# An antibody Fv against Fagales U6 snRNA-associated Sm-like protein LSm1

Target: MSWAGSADMYLCTSLANYLDKKVLLQLRDGRMLIGVLRSFDQFANAVLQGAYERIIVGNLYCDMRLGLYVVRGENILLTGELDLESEEVLPQHMTRVSEPEIKRAQKAEKEAAVLQRSIRKRFDFLDLE

Starting heavy (HC) and light (LC) chains, each numbered sequentially: VH: EVQLQQSGAELVKAGASVKLSCPASGLTFTRSIMHWVKQRPEQGLEWIGRIVPSKGSTKFDPKFQGKATITADTSSNTAYLQLSSLTSEDTAVYYCARSPYGGMDYWGQGTTLTVSS VL: DIQMTQSSSSFSVSLGDRVTITCKATEDIEFRVAWYQQKPGSAPRLLISGADELETGVPSRFSGSGSGKDYTLSITSLQTEDVATYYCQQYLRLPRTFGGGTKLEIK

This is the structural model for those sequences.
């Protein structure tokens, strides 16, 4: 019982430093959310204003608008403040694509990763001593 | 109360340089991006460039590369725009403005620059 | 560079009208658009950021919408103090670029 409260207290202390700042939240499900931190509660549930999800696949990216968004504290893995400059300039080799395109790219990347694991397991079985 | 109190009107000869100032108050200067914008009536608003005062890093519209220099002094919370080799095309109103993330939410009153031959 | 086009340079409008001002970007700007109001002799005033996020102190009759390359600023129930020139600005990539402006004039 108190263990969950202790973890929440540490995250709450960190979040207090980010009030009214633009933050990047890495979630446990892999999502990357960006927005201005406006509030949080004792369980570290956070309210982001102007939020969007950034999806990056290789050199492709898409920012998907969420608006005013509540993030469950239990899902927050990492918190960081965005540099003012990083919002204005993306690396020139990053290519913006549509939401359907980035979703297809994500699916393809996931399928390729599954294939790579399957190939590695097959080579492990071969025992090429 | 946030204020960007720009320096007063300037009348300057062609070929000279001018340095315009934008002292800021009521905001956290080191957590702001400071912009400069040129306005001629027929051409509307033109973004010149911006500085991040906490780092001193600048970026410019290519049209103003070599023409404009932007600096900031964090001890006085003041941004500066220097324009060199002035011509009649530089006659305009120059605004400073601040943005946190996104839109430019505070603007100075503008400084009118007139370049005479 | 991303260019911003406001298709109308001026509108003649009546008090109480609903007015819609459009802005088109040369590429997808991903909701990174701001709208400014400028009255003669004054600096621009920020109305909207992020395509639809109204700035504090801006009357609720102002609203923004759009996606991709196409964005709009709407004024419901036009008031006399809304007579001004309106500019869009993209801030996805540097240099930041403004639209050419749209001037509202009362009939």
């Amino acid at each position: 019982m108190s263990w969950a409260g202790s973890a929440d207290m540490y995250l709450c202390t960190s979040l207090a430093n980010y009030l009214d700042k633009k933050v990047l939240l890495q979630l446990r499900d892999g999502r990357m959310l960006i927005g201005v931190l406006r509030s949080f509660d004792q369980f570290a549930n956070a309210v982001l204003q102007g939020a969007y999800e950034r999806i990056i696949v290789g050199n492709l990216y898409c920012d998907m608008r969420l608006g005013l968004y509540v993030v469950r504290g239990e899902n927050i893995l990492l918190t960081g403040e965005l540099d003012l400059e990083s919002e204005e300039v993306l690396p020139q080799h990053m290519t913006r694509v549509s939401e359907p395109e980035i979703k297809r790219a994500q699916k393809a990347e996931k399928e390729a990763a599954v294939l790579q694991r399957s190939i590695r397991k097959r080579f492990d079985f071969l025992d090429l001593e | 109360e946030v204020q960007l109190q720009q320096s007063g009107a300037e009348l300057v000869k062609a070929g000279a340089s001018v340095k315009l100032s934008c002292p800021a108050s009521g905001l956290t200067f080191t957590r702001s991006i400071m912009h400069w914008v040129k306005q001629r009536p027929e051409q509307g608003l033109e973004w010149i460039g911006r500085i991040v005062p906490s780092k001193g890093s600048t970026k410019f519209d290519p049209k103003f590369q070599g023409k404009a220099t932007i600096t900031a002094d964090t001890s006085s919370n003041t941004a500066y725009l220097q324009l060199s080799s002035l011509t009649s095309e530089d006659t305009a109103v120059y605004y400073c403005a601040r943005s946190p993330y996104g839109g430019m939410d505070y603007w100075g009153q503008g400084t009118t620059l007139t370049v005479s031959s | 560079d991303i260019q911003m086009t406001q298709s109308s340079s001026s509108f003649s409008v009546s008090l109480g009208d609903r007015v819609t001002i459009t802005c088109k970007a040369t590429e997808d700007i991903e909701f990174r658009v701001a709208w400014y109001q400028q009255k003669p002799g004054s600096a621009p005033r920020l109305l909207i950021s992020g395509a639809d996020e109204l700035e504090t102190g801006v009357p609720s009759r102002f609203s923004g919408s759009g996606s991709g390359k196409d964005y709009t600023l709407s004024i419901t129930s036009l008031q006399t103090e809304d007579v001004a020139t309106y500019y869009c600005q993209q801030y996805l990539r540097l240099p930041r670029t403004f639209g050419g402006g749209t001037k509202l004039e009362i009939k």

All structures and outcomes here come from computation rather than measurement, and real binding may differ.

## The CDR1 and CDR3 loops

True or false: compared with the starting design, our first reference, HC S32→H with LC E30→R and R32→F changes predicted binding very little.

False; predicted binding deteriorates sharply, and no reliable complex emerges. In the reference, HC S32 only grazes target L84, LC E30 pairs with target R96, and LC R32 forms a salt bridge to target D63 and a hydrogen bond to target Y52. Losing both charge pairs and putting arginine near R96 may be responsible, but this trial cannot separate the substitutions.

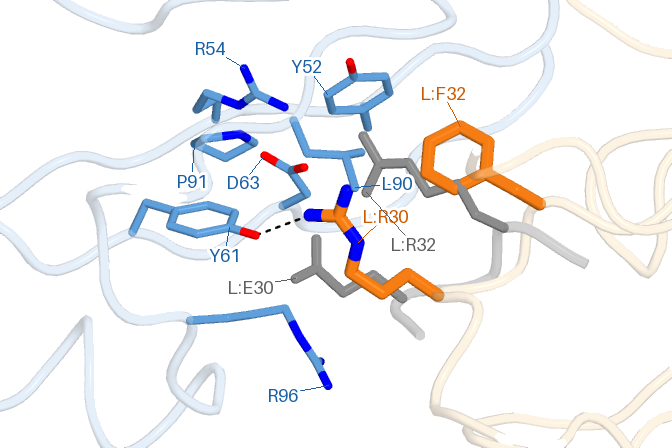
LC E30→R and R32→F near target Y52, D63 and R96, with old side chains gray, new ones orange and target residues blue. Dashes in these pictures mark polar contacts in a single prediction; the text follows the consensus of the predictions, so the two can differ.

Could you say whether HC Y101→W with LC E53→R is a favourable change?

It is predicted to be neutral, so the reference stays. Tryptophan keeps the tyrosine's packing on target K22 and L84 and adds V36. LC R53 gives up a salt bridge to target R65 and rests against Q49, while the LC G66 backbone picks up R65. Gains and losses may cancel.

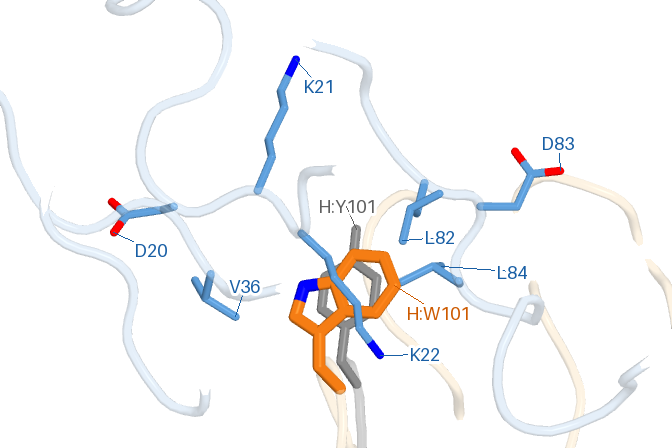
HC Y101→W beside target K22, V36 and L84.

What impact do HC S32→V, LC D28→P and LC L92→K have together?

Predicted binding strength falls steeply, with no dependable placement on the target. Proline cannot keep the salt bridge from LC D28 to target R96, and lysine adds positive charge nearby. HC S32 and LC L92 make only glancing contacts in the reference. Any of the three could be to blame.

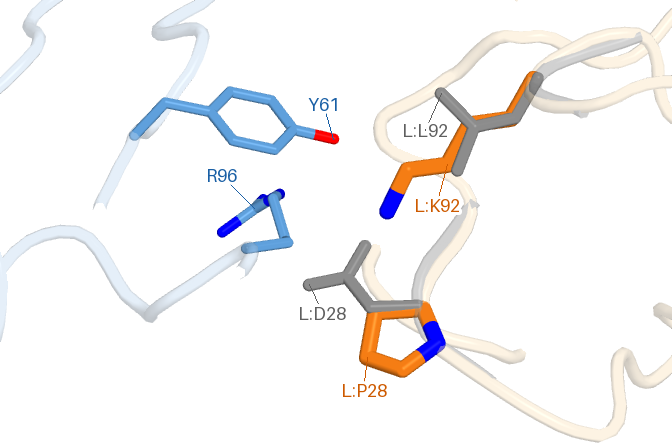
LC L92→K and D28→P, overlaid on the earlier pose, near target Y61 and R96.

## The CDR2 loops

Would ordering HC S57→Y be expected to give me a better binder?

No, a much worse one is predicted, and the model cannot dock it convincingly. The serine hydrogen-bonds to target E85. Tyrosine also has a hydroxyl, but holds it at the end of a bulky ring, probably too far out to make the same bond.

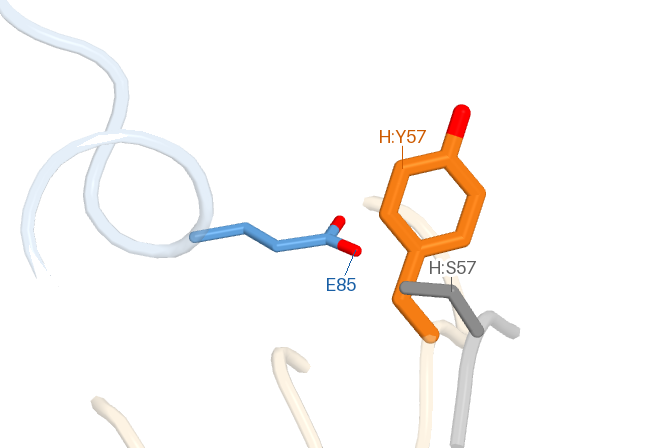
HC S57→Y beside target E85.

Claim: the LC A51→I variant is modelled to bind better than the reference. Agree or disagree?

Agree, it is predicted to bind better and becomes the reference. Alanine and isoleucine both merely brush target R65, while HC Y101 gains packing on target V36. These contacts do little to explain the improvement; the branched side chain may subtly reposition the loop.

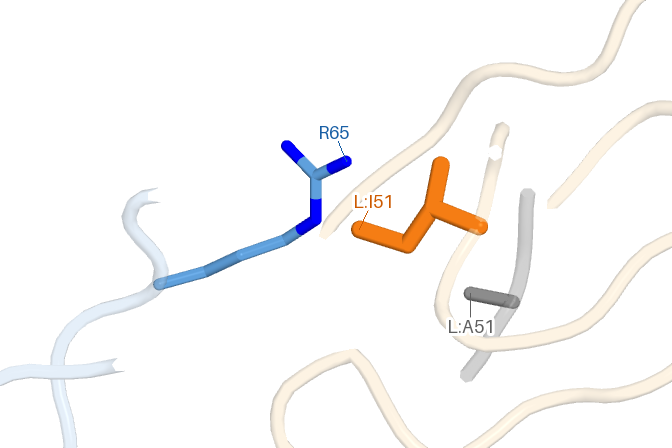
LC A51→I beside target R65.

## Along the target's strands

Relative to the reference, would HC R31→N and P100→L with LC E30→T be expected to raise or lower binding?

They are predicted to raise it, and all three are carried forward. HC R31 pairs with target E81 but sits near the like-charged K21; neutral asparagine hydrogen-bonds to the target D20 backbone instead. HC L100 packs on target V36, whereas proline only skims L84. LC T30 sheds both a salt bridge to target R96 and an unfavourable approach to D63. HC Y101 also shifts from target K22 and L84 to Q49 and G50. Less repulsion and added hydrophobic contact plausibly help, though the credit belongs to the set.

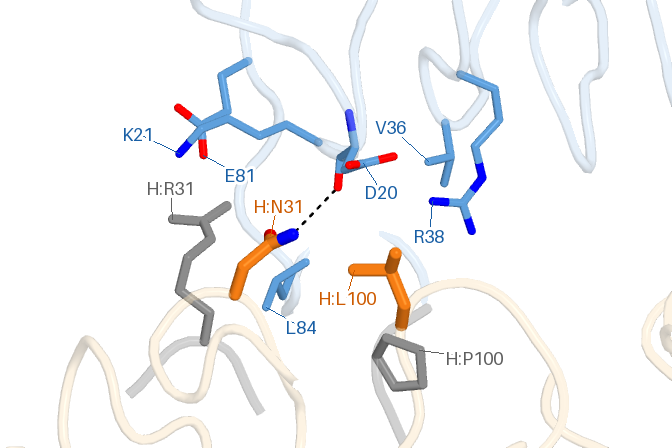
HC R31→N and P100→L near target D20, K21, V36 and L84.

True or false: HC K55→H with LC F31→D leaves modelled binding much as it is.

False; computed binding deteriorates badly, leaving no trustworthy complex. HC K55 forms a salt bridge with target D83, which the shorter, mostly neutral histidine is unlikely to keep. LC F31 lies against target Y52, D63 and R65, and aspartate replaces that broad ring with a negative charge near D63. Either loss could matter.

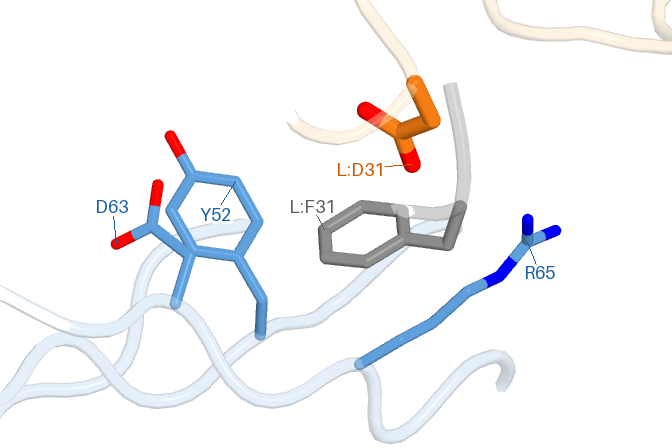
LC F31→D beside target Y52, D63 and R65.

## The LC CDR3 edge

Is LC L92→I with L94→H a favourable change?

No, it is predicted to be unfavourable and is not kept. LC H94 retains packing on target E88 and adds a hydrogen bond, and the binder's LC R96 gains a salt bridge to E88 too. However, LC I92 largely loses the leucine's packing on target R96. The new polar contacts may not repay that loss.

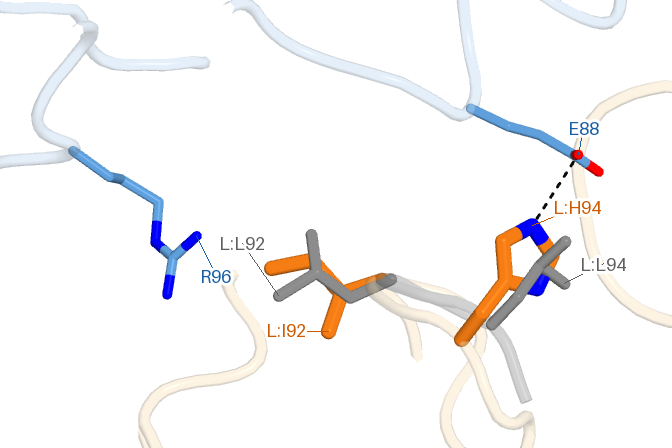
LC L92→I and L94→H near target E88 and R96.

How does HC V52→I with LC L92→A affect computed binding strength?

It decreases in the prediction, so the reference stands. HC I52 packs on target L84 and E85 as valine does, but the side chain of the small LC A92 no longer reaches target R96. The light chain gains polar bonds to target R65 and R96, while the heavy chain loses bonds to D20 and Q49 and the L100 contact with V36. This suggests a shift in how the whole Fv sits.

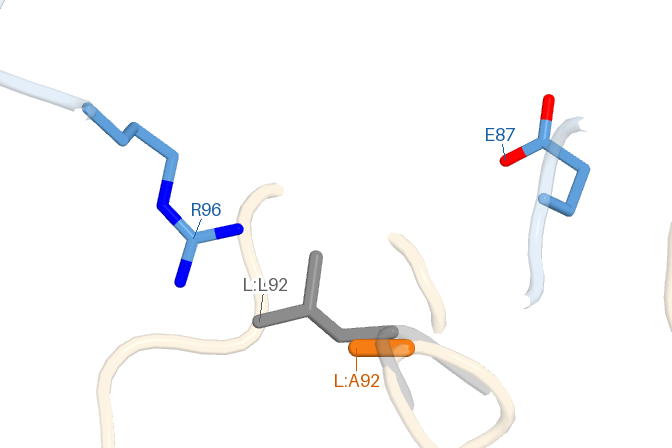
LC L92→A near target E87 and R96.

## HC CDR3 and LC CDR2

Would ordering HC L100→M with LC D52→R be expected to get me a better binder?

No, the prediction is for a far worse one. Methionine loses the leucine's packing on target V36, and HC Y101 loses its contact with target G50. At LC 52, a salt bridge to target R65 becomes a meeting of two positive charges. That reversal is a likely cost, though it is not tested alone.

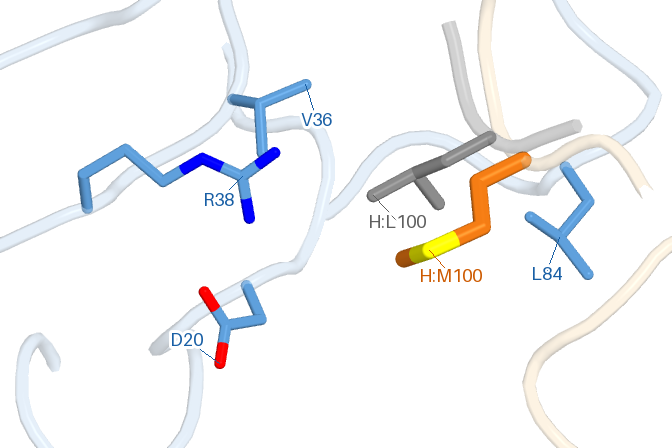
HC L100→M near target D20, V36 and L84.

Claim: HC Y101→H with LC G50→R beats the reference. Agree or disagree?

Agree, modelled binding improves, and this becomes the reference. Tyrosine contacts target V36, Q49 and G50. Histidine leaves Q49, nestles against K22, G35, V36, G50 and Y52, and hydrogen-bonds to E87 and the G50 backbone. A compact ring with two polar nitrogens seems to suit this site. Where glycine scarcely meets the target, LC R50 packs on target G50 and makes a backbone hydrogen bond with R65. LC T30 gains a bond to target R96, though LC E53 loses contacts. Either substitution, or both, may drive the gain.

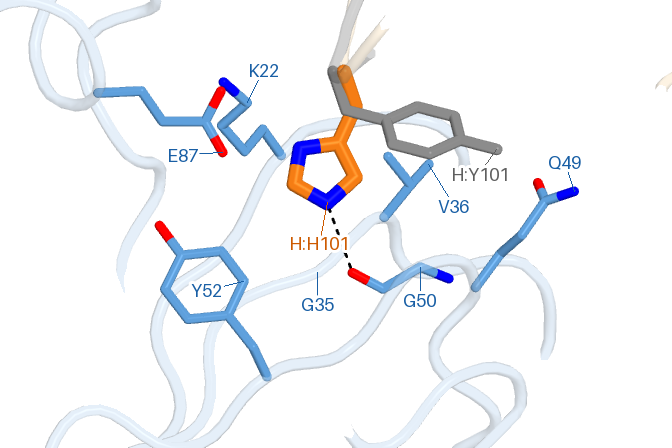
HC Y101→H among target K22, V36, G50, Y52 and E87.

## Around target D83 to R96

Would HC S57→Y with LC L94→F be expected to raise or lower binding?

The pair is predicted to lower it, and by a lot. Phenylalanine packs on target E88 as leucine does, and LC R96 gains a salt bridge there. HC Y57 leans on target E85 without the serine's hydrogen bond. Since this tyrosine also fares poorly alone, it is the likelier cause.

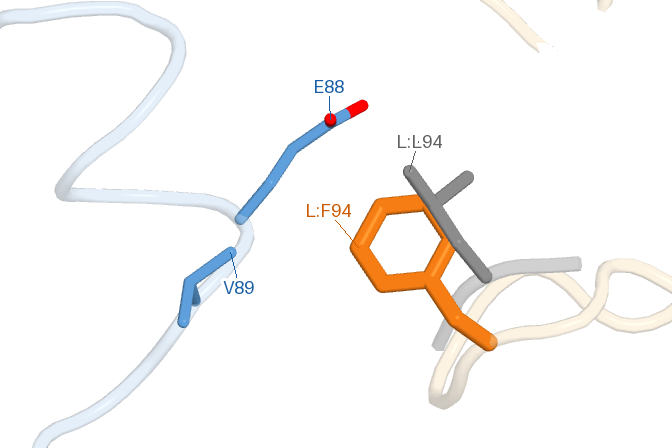
LC L94→F beside target E88 and V89.

True or false: HC N31→V and V52→R with LC I51→G makes little difference.

False; predicted binding drops severely, and no credible arrangement is found. HC V31 lacks the amide that bonds to the target D20 backbone. HC R52 puts a long, charged side chain where valine fits against target L84 and E85, and LC G51 removes packing on target R65. Their separate costs are unknown.

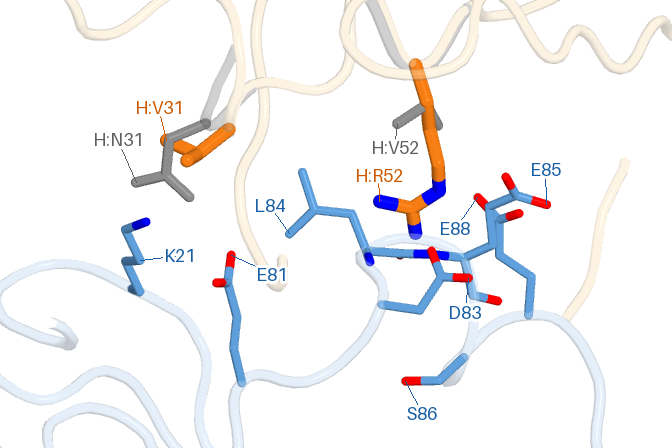
HC V52→R and N31→V, overlaid on the earlier pose, near target K21, L84 and E85.

Could you say whether LC L92→K alone is favourable?

No, it is predicted to be strongly unfavourable, with no well-defined complex. Here the leucine only lightly touches target E87, E88 and R96, so lost contacts explain little. Lysine may be repelled by target R96 or disturb its own loop. It could also account for the earlier trial that included it.

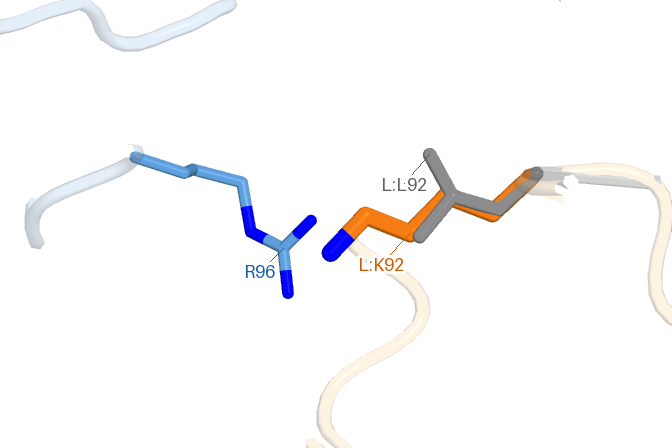
LC L92→K, overlaid on the earlier pose, near target R96.

What is the impact of HC R50→W, K55→Y and S57→N?

Expected binding strength decreases greatly, and the model finds no convincing fit. In the reference, HC R50 forms salt bridges with target E85 and E88, HC K55 pairs with D83, and HC S57 bonds to E85. Replacing both positive charges with aromatic rings probably leaves this acidic stretch without partners.

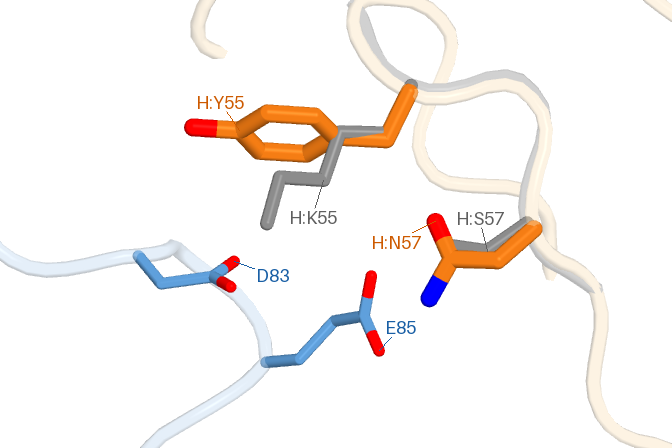
HC K55→Y and S57→N, overlaid on the earlier pose, near target D83 and E85.

## What the target asks of a binder

The best design carries HC R31→N, P100→L and Y101→H with LC E30→T, G50→R and A51→I. Its modelled interface is confident, and it is predicted to bind far better than the start.

Its sequence: VH: EVQLQQSGAELVKAGASVKLSCPASGLTFTNSIMHWVKQRPEQGLEWIGRIVPSKGSTKFDPKFQGKATITADTSSNTAYLQLSSLTSEDTAVYYCARSLHGGMDYWGQGTTLTVSS VL: DIQMTQSSSSFSVSLGDRVTITCKATEDITFRVAWYQQKPGSAPRLLISRIDELETGVPSRFSGSGSGKDYTLSITSLQTEDVATYYCQQYLRLPRTFGGGTKLEIK

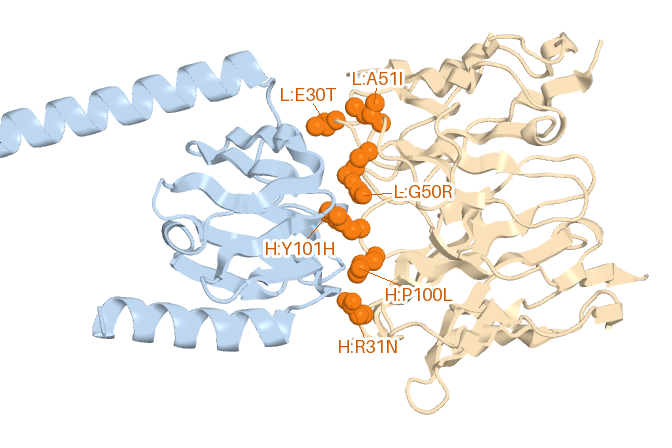
The final complex, with the target pale blue, the binder pale orange and the changed side chains as orange spheres.

The predictions favor positive charges at HC 50 and 55 and a small hydrogen-bond donor at HC 57, facing target D83, E85 and E88. Compact hydrophobic residues at HC 33 and 52 cover target L84. Across the target's strands, the preferred combination is asparagine at HC 31 for the D20 backbone, leucine at HC 100 for V36 and histidine at HC 101 for the site around G50.

On the light chain, they favor an aromatic ring at 31 against target Y52, arginine at 32 for D63 and threonine at 30 near R96. Target R65 is best met by LC R50, I51 and D52, with leucines retained at LC 92 and 94.

The clearest things to avoid are tyrosine at HC 57 and lysine at LC 92, each predicted to be damaging alone. Removing the charge partners of target D63, R65 or the acidic stretch also looks risky, although that evidence comes from combined substitutions.